Designing a minibinder for a phosphogluconate dehydrogenase domain

The target is a phosphogluconate dehydrogenase (decarboxylating) C-terminal domain-containing protein from Paenibacillaceae.

Target sequence: MAAKQAIVCALMQGPEADYEAGERIAREMYAPVMRAHRITVEQMAVLEPAMAETVGAMMATVLGEAMEEAVSRGVPYEAAKDFMLGHINIELAIVFEKVNPFSDACLVAIEYGRKAMIKEGWRELFRPESIREQIDIMLHPEKLQALKAEG

Starting minibinder: SPTVFLIAVSFNNNPFLSVVIYRNGDEIRVLVFNGRSGVVVDLEVEEAIKTVKEAIENGVAPKPKPDSDVPDELKKDERVVPLPSFYLRKKK

The predicted pose of the binder on its target:
């Protein structure tokens, strides 16, 4: 039995009756559906690519690289993986479910990590002009090479 | 005539799939996208439903068609949000 899905739907153009027909089709495709969230096309771009890929997938990649760094320093692979994934599960519960706060020591580590790894002004990634640039580069990856050469 | 577009994204599929549901004349069609490949297939509604359900249940993305026909309206509309699933897979 497939797990229930939450889906996100947007009407780009056309009448409301066509939105309703489209959502019915989407609900059947992704069944079983727990909930469909209706958003605008512009809000969809905030979710993908900006939130989920430019930030989310990039951060997930950094977590994998941190695990690999621990392994390169002698930690057994399965121990590093189990430790990383276990901590991520706890940390997600703290951040999104508000179950328990981070310890004071962890808060210091978070602040240190943010300063060491996160560029100030990173929220500019969510401005429409930045999102358009992100999409353009994803569609034309040769432009990323050109930006590196200029840079 | 107006073209209807609906984008649906599942939160927990693997492979990750998105769809654009659109009207072309009297027909409703579905573009099914793989997040890594861009355009995967352009299908009638009933075939699209089967394809997406099978992909989610089996955890296997549909195989991309090399020359999938993406409507020019999607490519030219300034309101179109090209998700990673909209760009075409690079051929080897």
């Amino acid at each position: 039995m497939a797990a229930k899905q939450a889906i996100v739907c947007a009407l780009m153009q056309g009448p409301e009756a066509d939105y309703e027909a489209g959502e019915r089709i989407a609900r059947e495709m992704y069944a079983p559906v727990m909930r469909a969230h209706r958003i605008t096309v512009e809000q969809m771009a905030v979710l993908e690519p900006a939130m989920a890929e430019t930030v989310g997938a990039m951060m997930a990649t950094v977590l994998g690289e941190a695990m690999e760094e621990a392994v390169s320093r002698g930690v057994p692979y399965e121990a590093a993986k189990d430790f990383m994934l276990g901590h991520i599960n706890i940390e997600l519960a703290i951040v999104f479910e508000k179950v328990n706060p981070f310890s004071d020591a962890c808060l210091v580590a978070i602040e240190y990590g943010r300063k060491a790894m996160i560029k100030e002004g990173w929220r500019e990634l969510f401005r429409p002009e930045s999102i358009r640039e992100q999409i353009d580069i994803m569609l034309h990856p040769e432009k990323l090479q050109a930006l590196k050469a200029e840079g | 005539s107006p073209t209807v577009f609906l984008i649906a994204v599942s939160f927990n599929n693997n492979p990750f799939l998105s769809v654009v549901i659109y009207r072309n004349g009297d027909e409703i069609r579905v573009l099914v996208f793989n997040g890594r490949s861009g355009v995967v297939v352009d299908l009638e509604v009933e075939e699209a439903i089967k394809t997406v359900k099978e992909a989610i249940e089996n955890g296997v993305a549909p195989k991309p068609k090399p020359d999938s026909d993406v409507p020019d309206e999607l490519k030219k509309d300034e309101r179109v949000v090209p998700l990673p699933s909209f760009y075409l897979r690079k051929k080897k």

Every structure and binding outcome here is a computed prediction, with no experimental measurement behind it.

Is G35K harmful or helpful to the starting design? Result: neither, the prediction suggests. The binder's loop residue Gly35 has no lasting contact with the target, whereas lysine forms a salt bridge with the target's Glu48, and the binder shifts position. An exposed charge pair competes with water, which may explain the lack of benefit. The starting design remains the running best.

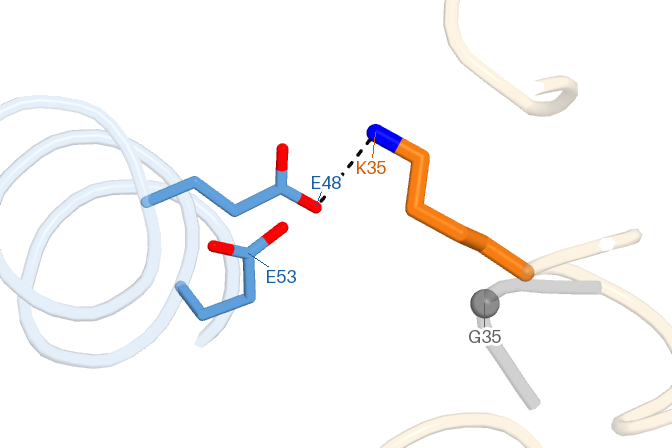
G35K near the target's Glu48 and Glu53, with the old side chain gray, the new one orange and target residues blue. Throughout, dashed lines are the polar contacts of just the one model drawn; the text counts only contacts that most of the models share.

What does L17W do to target engagement? Result: it probably weakens it. Leu17, in the binder's second strand, makes a backbone hydrogen bond to the target's Tyr30, while tryptophan keeps no stable contact. The bulky ring may disturb the backbone's placement. The replacement is dropped.

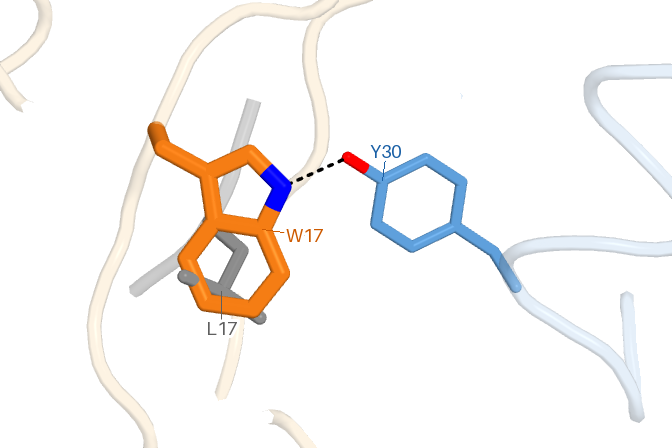
L17W with the target's Tyr30.

True or false: I49P/Y87M weakens binding. Result: true, as modelled. Ile49, in the binder's first helix, rests against the target's Glu28 and Met29; proline retains only Met29, and the pose changes. Loop position 87 has no persistent contact with either side chain. Proline's tendency to disrupt helices makes it the likelier cause, though the two are not tested separately. Neither is kept.

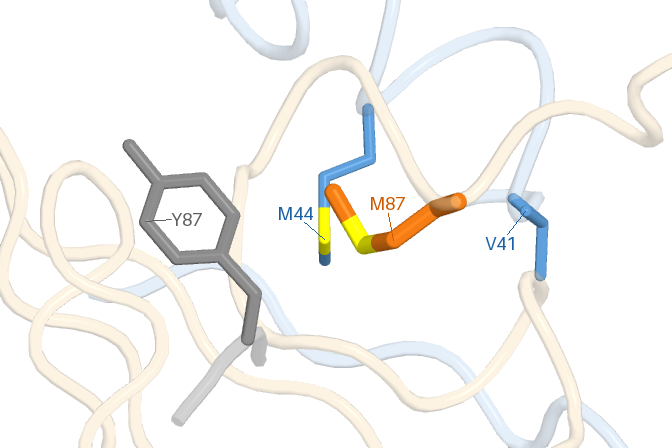
Y87M near the target's Val41 and Met44, with the old binder laid onto the new pose.

Is binding worse or better with V30S/D77E? Result: predicted to be worse. Val30, in the binder's third strand, packs against the target's Met29, which the small, polar serine only grazes. In the binder's second helix, Asp77 brushes the target's Met12 and glutamate loses even that. Lost hydrophobic cover on Met29 is a plausible reason, but the pair shares the outcome and is discarded.

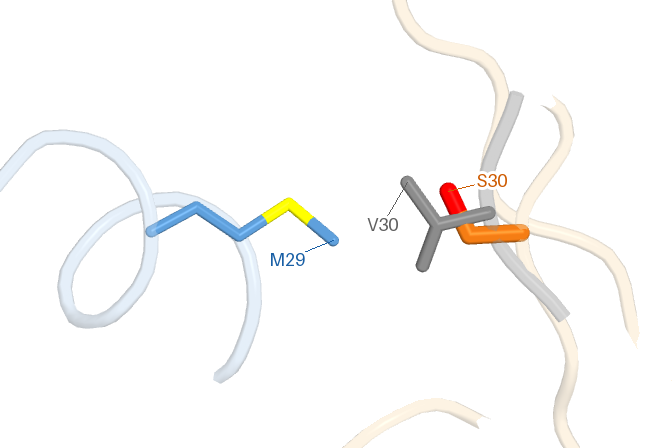
V30S with the target's Met29.

Does R23K/R79K harm or help? Result: it helps, by prediction. In the binder's second strand, Lys23 preserves arginine's salt bridge with the target's Asp18 and also packs against it. In the second helix, Arg79's hydrogen bond to the target's Gln13 gives way to a faint contact between Lys79 and the target's Met12.

The pose also moves, and the binder's first strand slips by one residue along its partner strand. The target's Val8 now pairs with binder Ala8 instead of Val9, and the target's Ala6 with binder Ser10 instead of Phe11. Phe11 gains a backbone hydrogen bond to the target's Gln5. The benefit may come from this rearrangement, and neither lysine can be credited alone. This mutant becomes the running best.

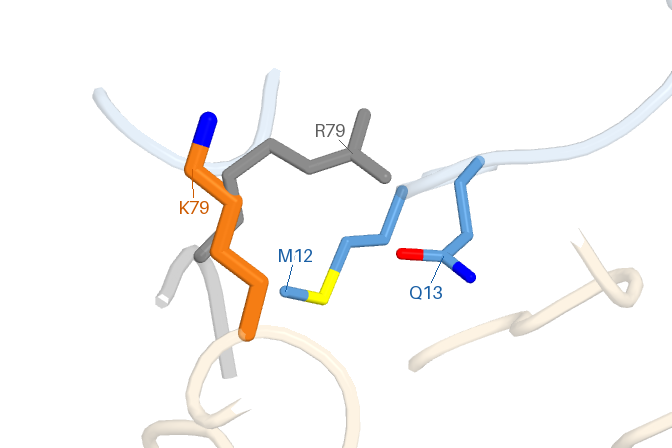
R79K with the target's Met12 and Gln13, the old binder laid onto the new pose.

What would you expect of K90N? Result: probably no change in engagement. Lys90, in a loop near the binder's end, has no regular partner, and asparagine only skims the target's Met12. Binder Phe11 and Tyr87 pick up packing on the target's Gln5 and Ala45, respectively, without evident benefit. The running best stands.

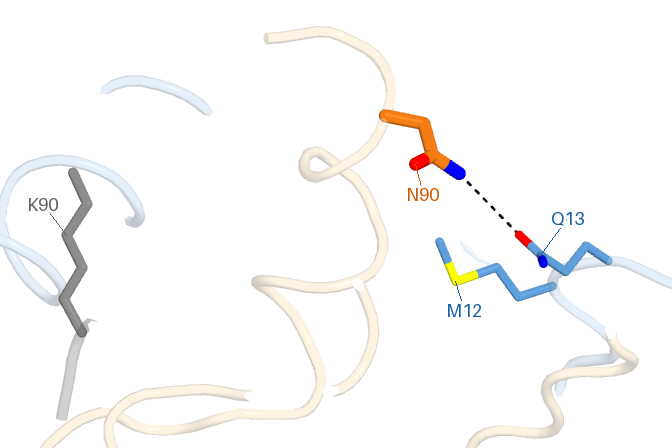
K90N near the target's Met12 and Gln13, the old binder laid onto the new pose.

True or false: K53R loosens the binder's hold. Result: false; predicted binding hardly moves. Lys53, in the binder's first helix, lies against the target's Glu28. Arginine hydrogen-bonds to that residue's backbone and packs on neighbouring Met29. Either long, positive side chain seems to suit this spot, and lysine stays.

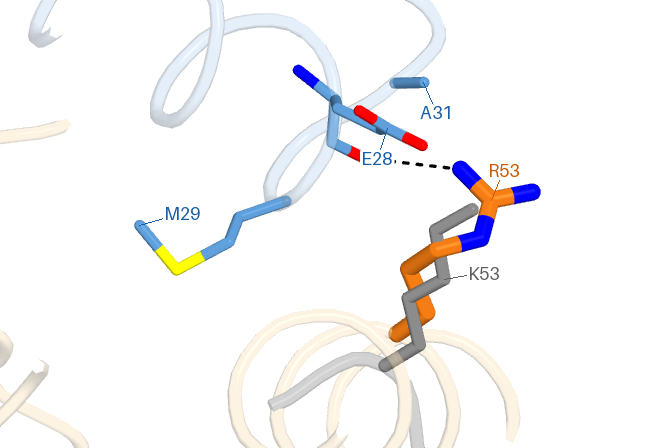
K53R with the target's Glu28, Met29 and Ala31.

Does the binder fare worse or better with F5I? Result: worse, in the prediction. In the running best, first-strand Phe5 packs among the target's Cys9, Tyr19, Gly22 and Glu23, between a strand and a helix. Isoleucine reaches only the target's Leu11 and Tyr19, and binder Ser10 and Phe11 each lose a hydrogen bond. Hydrophobicity alone seems insufficient where a broad ring fills the space. Phe5 is retained.

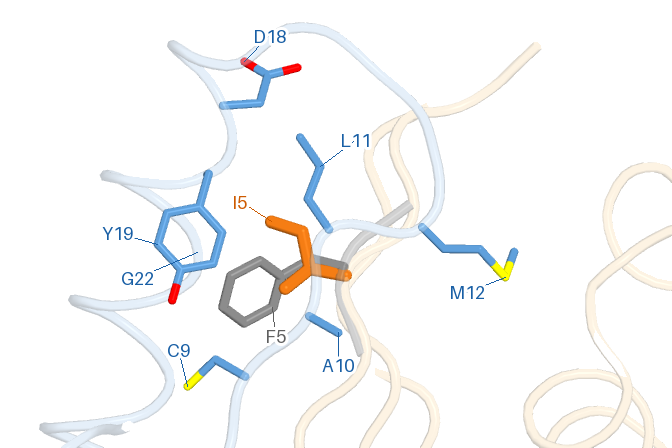
F5I among the target's Cys9, Ala10, Leu11, Met12, Asp18, Tyr19 and Gly22.

Is A8P helpful or harmful? Result: harmful, according to the model. Ala8, in the binder's first strand, pairs backbone to backbone with the target's Val8. Proline packs on the target's Val8 and Met44 but has no amide hydrogen to donate. The pairing disappears, as do binder Ser10's bonds to the target's Ala6, suggesting that the shared sheet is coming apart here. Proline is rejected.

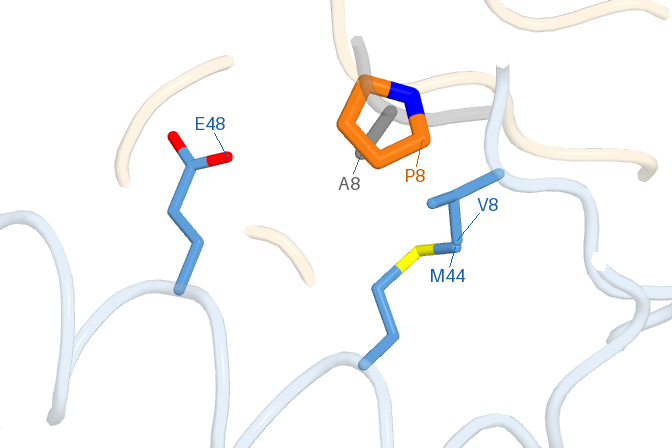
A8P with the target's Val8, Met44 and Glu48.

How should S1T/A8L affect engagement? Result: probably very little. At the binder's tip, threonine packs on the target's Gln13 and Gly14, which serine only brushes. Leu8 preserves the backbone pairing with the target's Val8 and adds packing on Val8, Met44 and Glu48. Meanwhile binder Glu46 comes close to the target's Glu28, a like charge that might offset any gain. Neither replacement is carried forward.

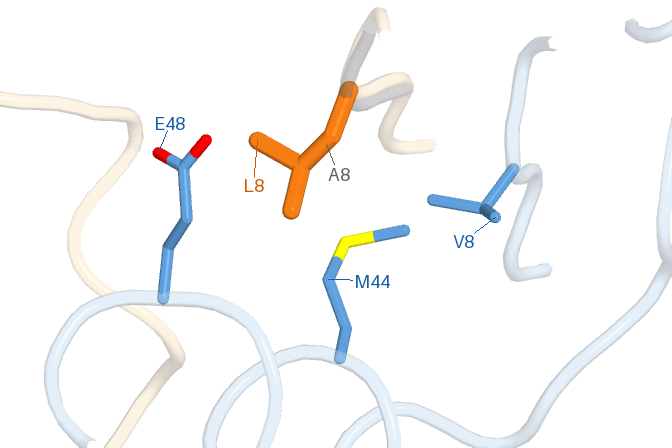
A8L with the target's Val8, Met44 and Glu48.

True or false: S1L makes a weaker binder. Result: false; computed binding stays about level. Leucine rests on the target's Gln13, replacing serine's light touch on Gln13 and Gly14. A chain end beside a polar residue probably offers little hydrophobic burial. Ser1 remains.

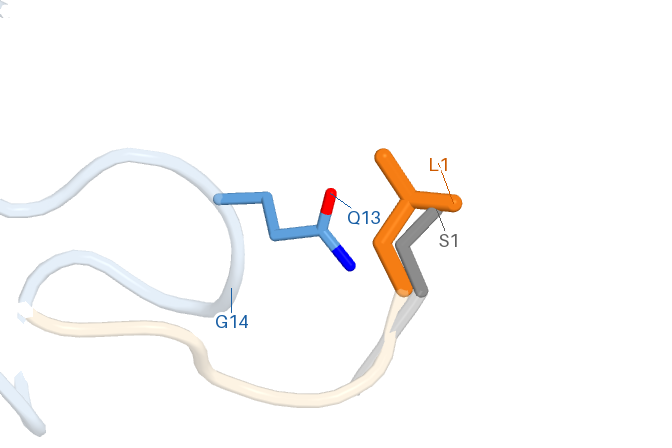
S1L with the target's Gln13 and Gly14.

Is binding better or worse with F5E/V19A? Result: predicted to be far worse. Glutamate gives up binder Phe5's packing between the target's strand and helix, merely grazing Leu11, Met12 and Gln13. In the binder's second strand, alanine loses most of Val19's contact with the target's Met29. The pose shifts, and binder Pro2 and Thr3 lose their hydrogen bonds to the target's Gln13 and Asp18. A charge is probably a poor substitute for the ring, consistent with F5I, but V19A may contribute too. Both are discarded.

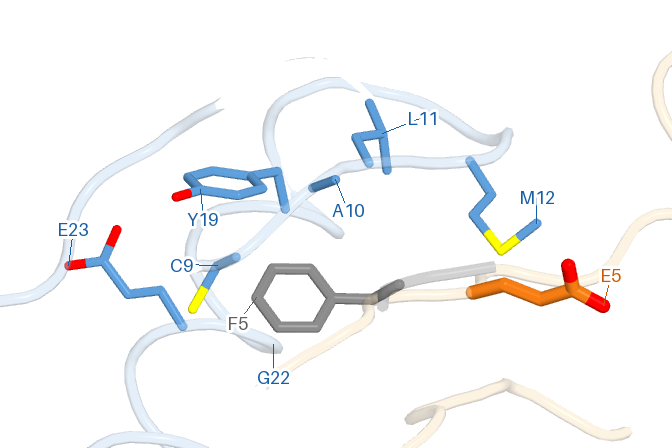
F5E among the target's Cys9, Ala10, Leu11, Met12, Tyr19, Gly22 and Glu23.

Does A8F help or harm? Result: it does great harm to predicted binding. Phenylalanine keeps alanine's backbone bond to the target's Val8 and adds packing on Met44 and Glu48. However, binder Phe11 loses its hydrogen bond to the target's Gln5, and binder Lys23 its packing on Asp18. Since leucine was tolerated alongside S1T, the larger, rigid ring may exceed the room available, though the contacts do not fully explain so large a loss. Ala8 stays.

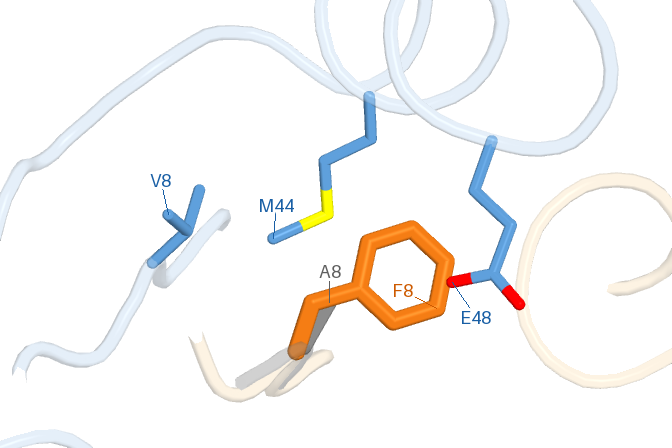
A8F with the target's Val8, Met44 and Glu48.

What follows from K90L? Result: engagement is probably unchanged. Neither lysine nor leucine at this binder loop position keeps hold of the target. As with asparagine, its chemistry seems to matter little, and the running best is unaltered.

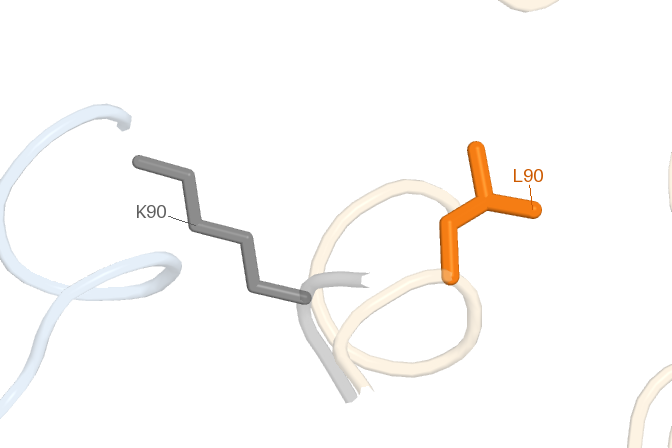
K90L, with the old binder laid onto the new pose and no target residue near enough to draw.

True or false: Y87L weakens binding. Result: false; the prediction is much the same. Neither side chain in this binder loop makes a sustained target contact. Binder Phe11 gains packing on the target's Gln5, while binder Ile49 loses it on Met29. Tyr87 is kept.

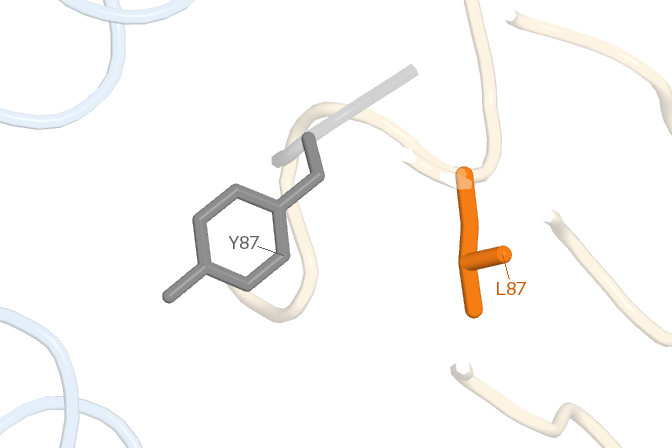
Y87L, with the old binder laid onto the new pose and no target residue near enough to draw.

Is binding worse or better with S10A? Result: better, as predicted. Ser10, just past the binder's first strand, hydrogen-bonds to the target's Gln5 and the backbone of Ala6. Alanine gives up the hydroxyl's bonds but preserves the backbone pairing and packing with Ala6. Binder Phe11 gains packing on the target's Gln5, and binder Leu83 on Leu139. Perhaps the hydroxyl's bonds did not repay the cost of removing it from water. This mutant becomes the running best.

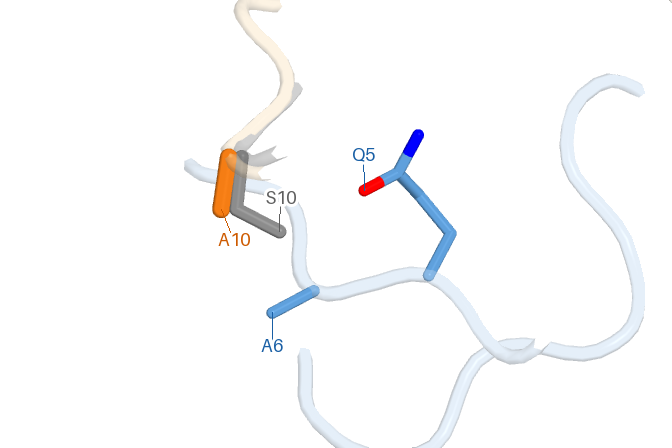
S10A with the target's Gln5 and Ala6.

The best design overall carries S10A/R23K/R79K. It is predicted to bind far better than the start, and its interface is modelled with confidence.

Final minibinder: SPTVFLIAVAFNNNPFLSVVIYKNGDEIRVLVFNGRSGVVVDLEVEEAIKTVKEAIENGVAPKPKPDSDVPDELKKDEKVVPLPSFYLRKKK

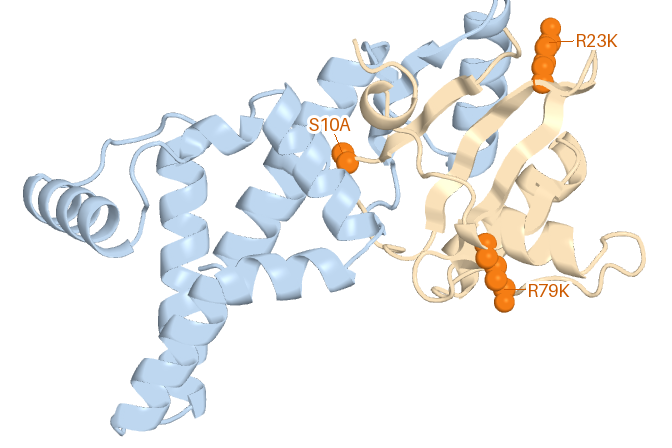
The final complex, with the target pale blue, the binder pale orange and side chains that differ from the start as orange spheres.

What does this target want? The predictions favor a binder strand that extends its sheet, with binder Val4, Leu6, Ala8 and Ala10 pairing with the target's Met12, Ala10, Val8 and Ala6, respectively. They favor an aromatic ring at binder position 5, a modest side chain with a free backbone amide at 8, and alanine over serine at 10.

Along the target's helix, the favored design sets hydrophobic Ile7, Val19, Ile21, Ile28, Val30, Val45, Ile49, Val52 and Ile56 against the patch formed by the target's Ile25, Ala26, Met29 and Tyr30. Positive side chains at binder positions 23 and 53 meet the target's Asp18 and Glu28, and Lys23 is favored in combination with Lys79. The replacements tried at binder positions 1, 35 and 90, and leucine at 87, offer no predicted gain.

The predictions argue against proline or phenylalanine at binder position 8, tryptophan at 17 and losing the ring at 5. Less certainly, because these came in pairs, they discourage proline at 49 and shrinking the side chains at 19 and 30 that cover the target's Met29.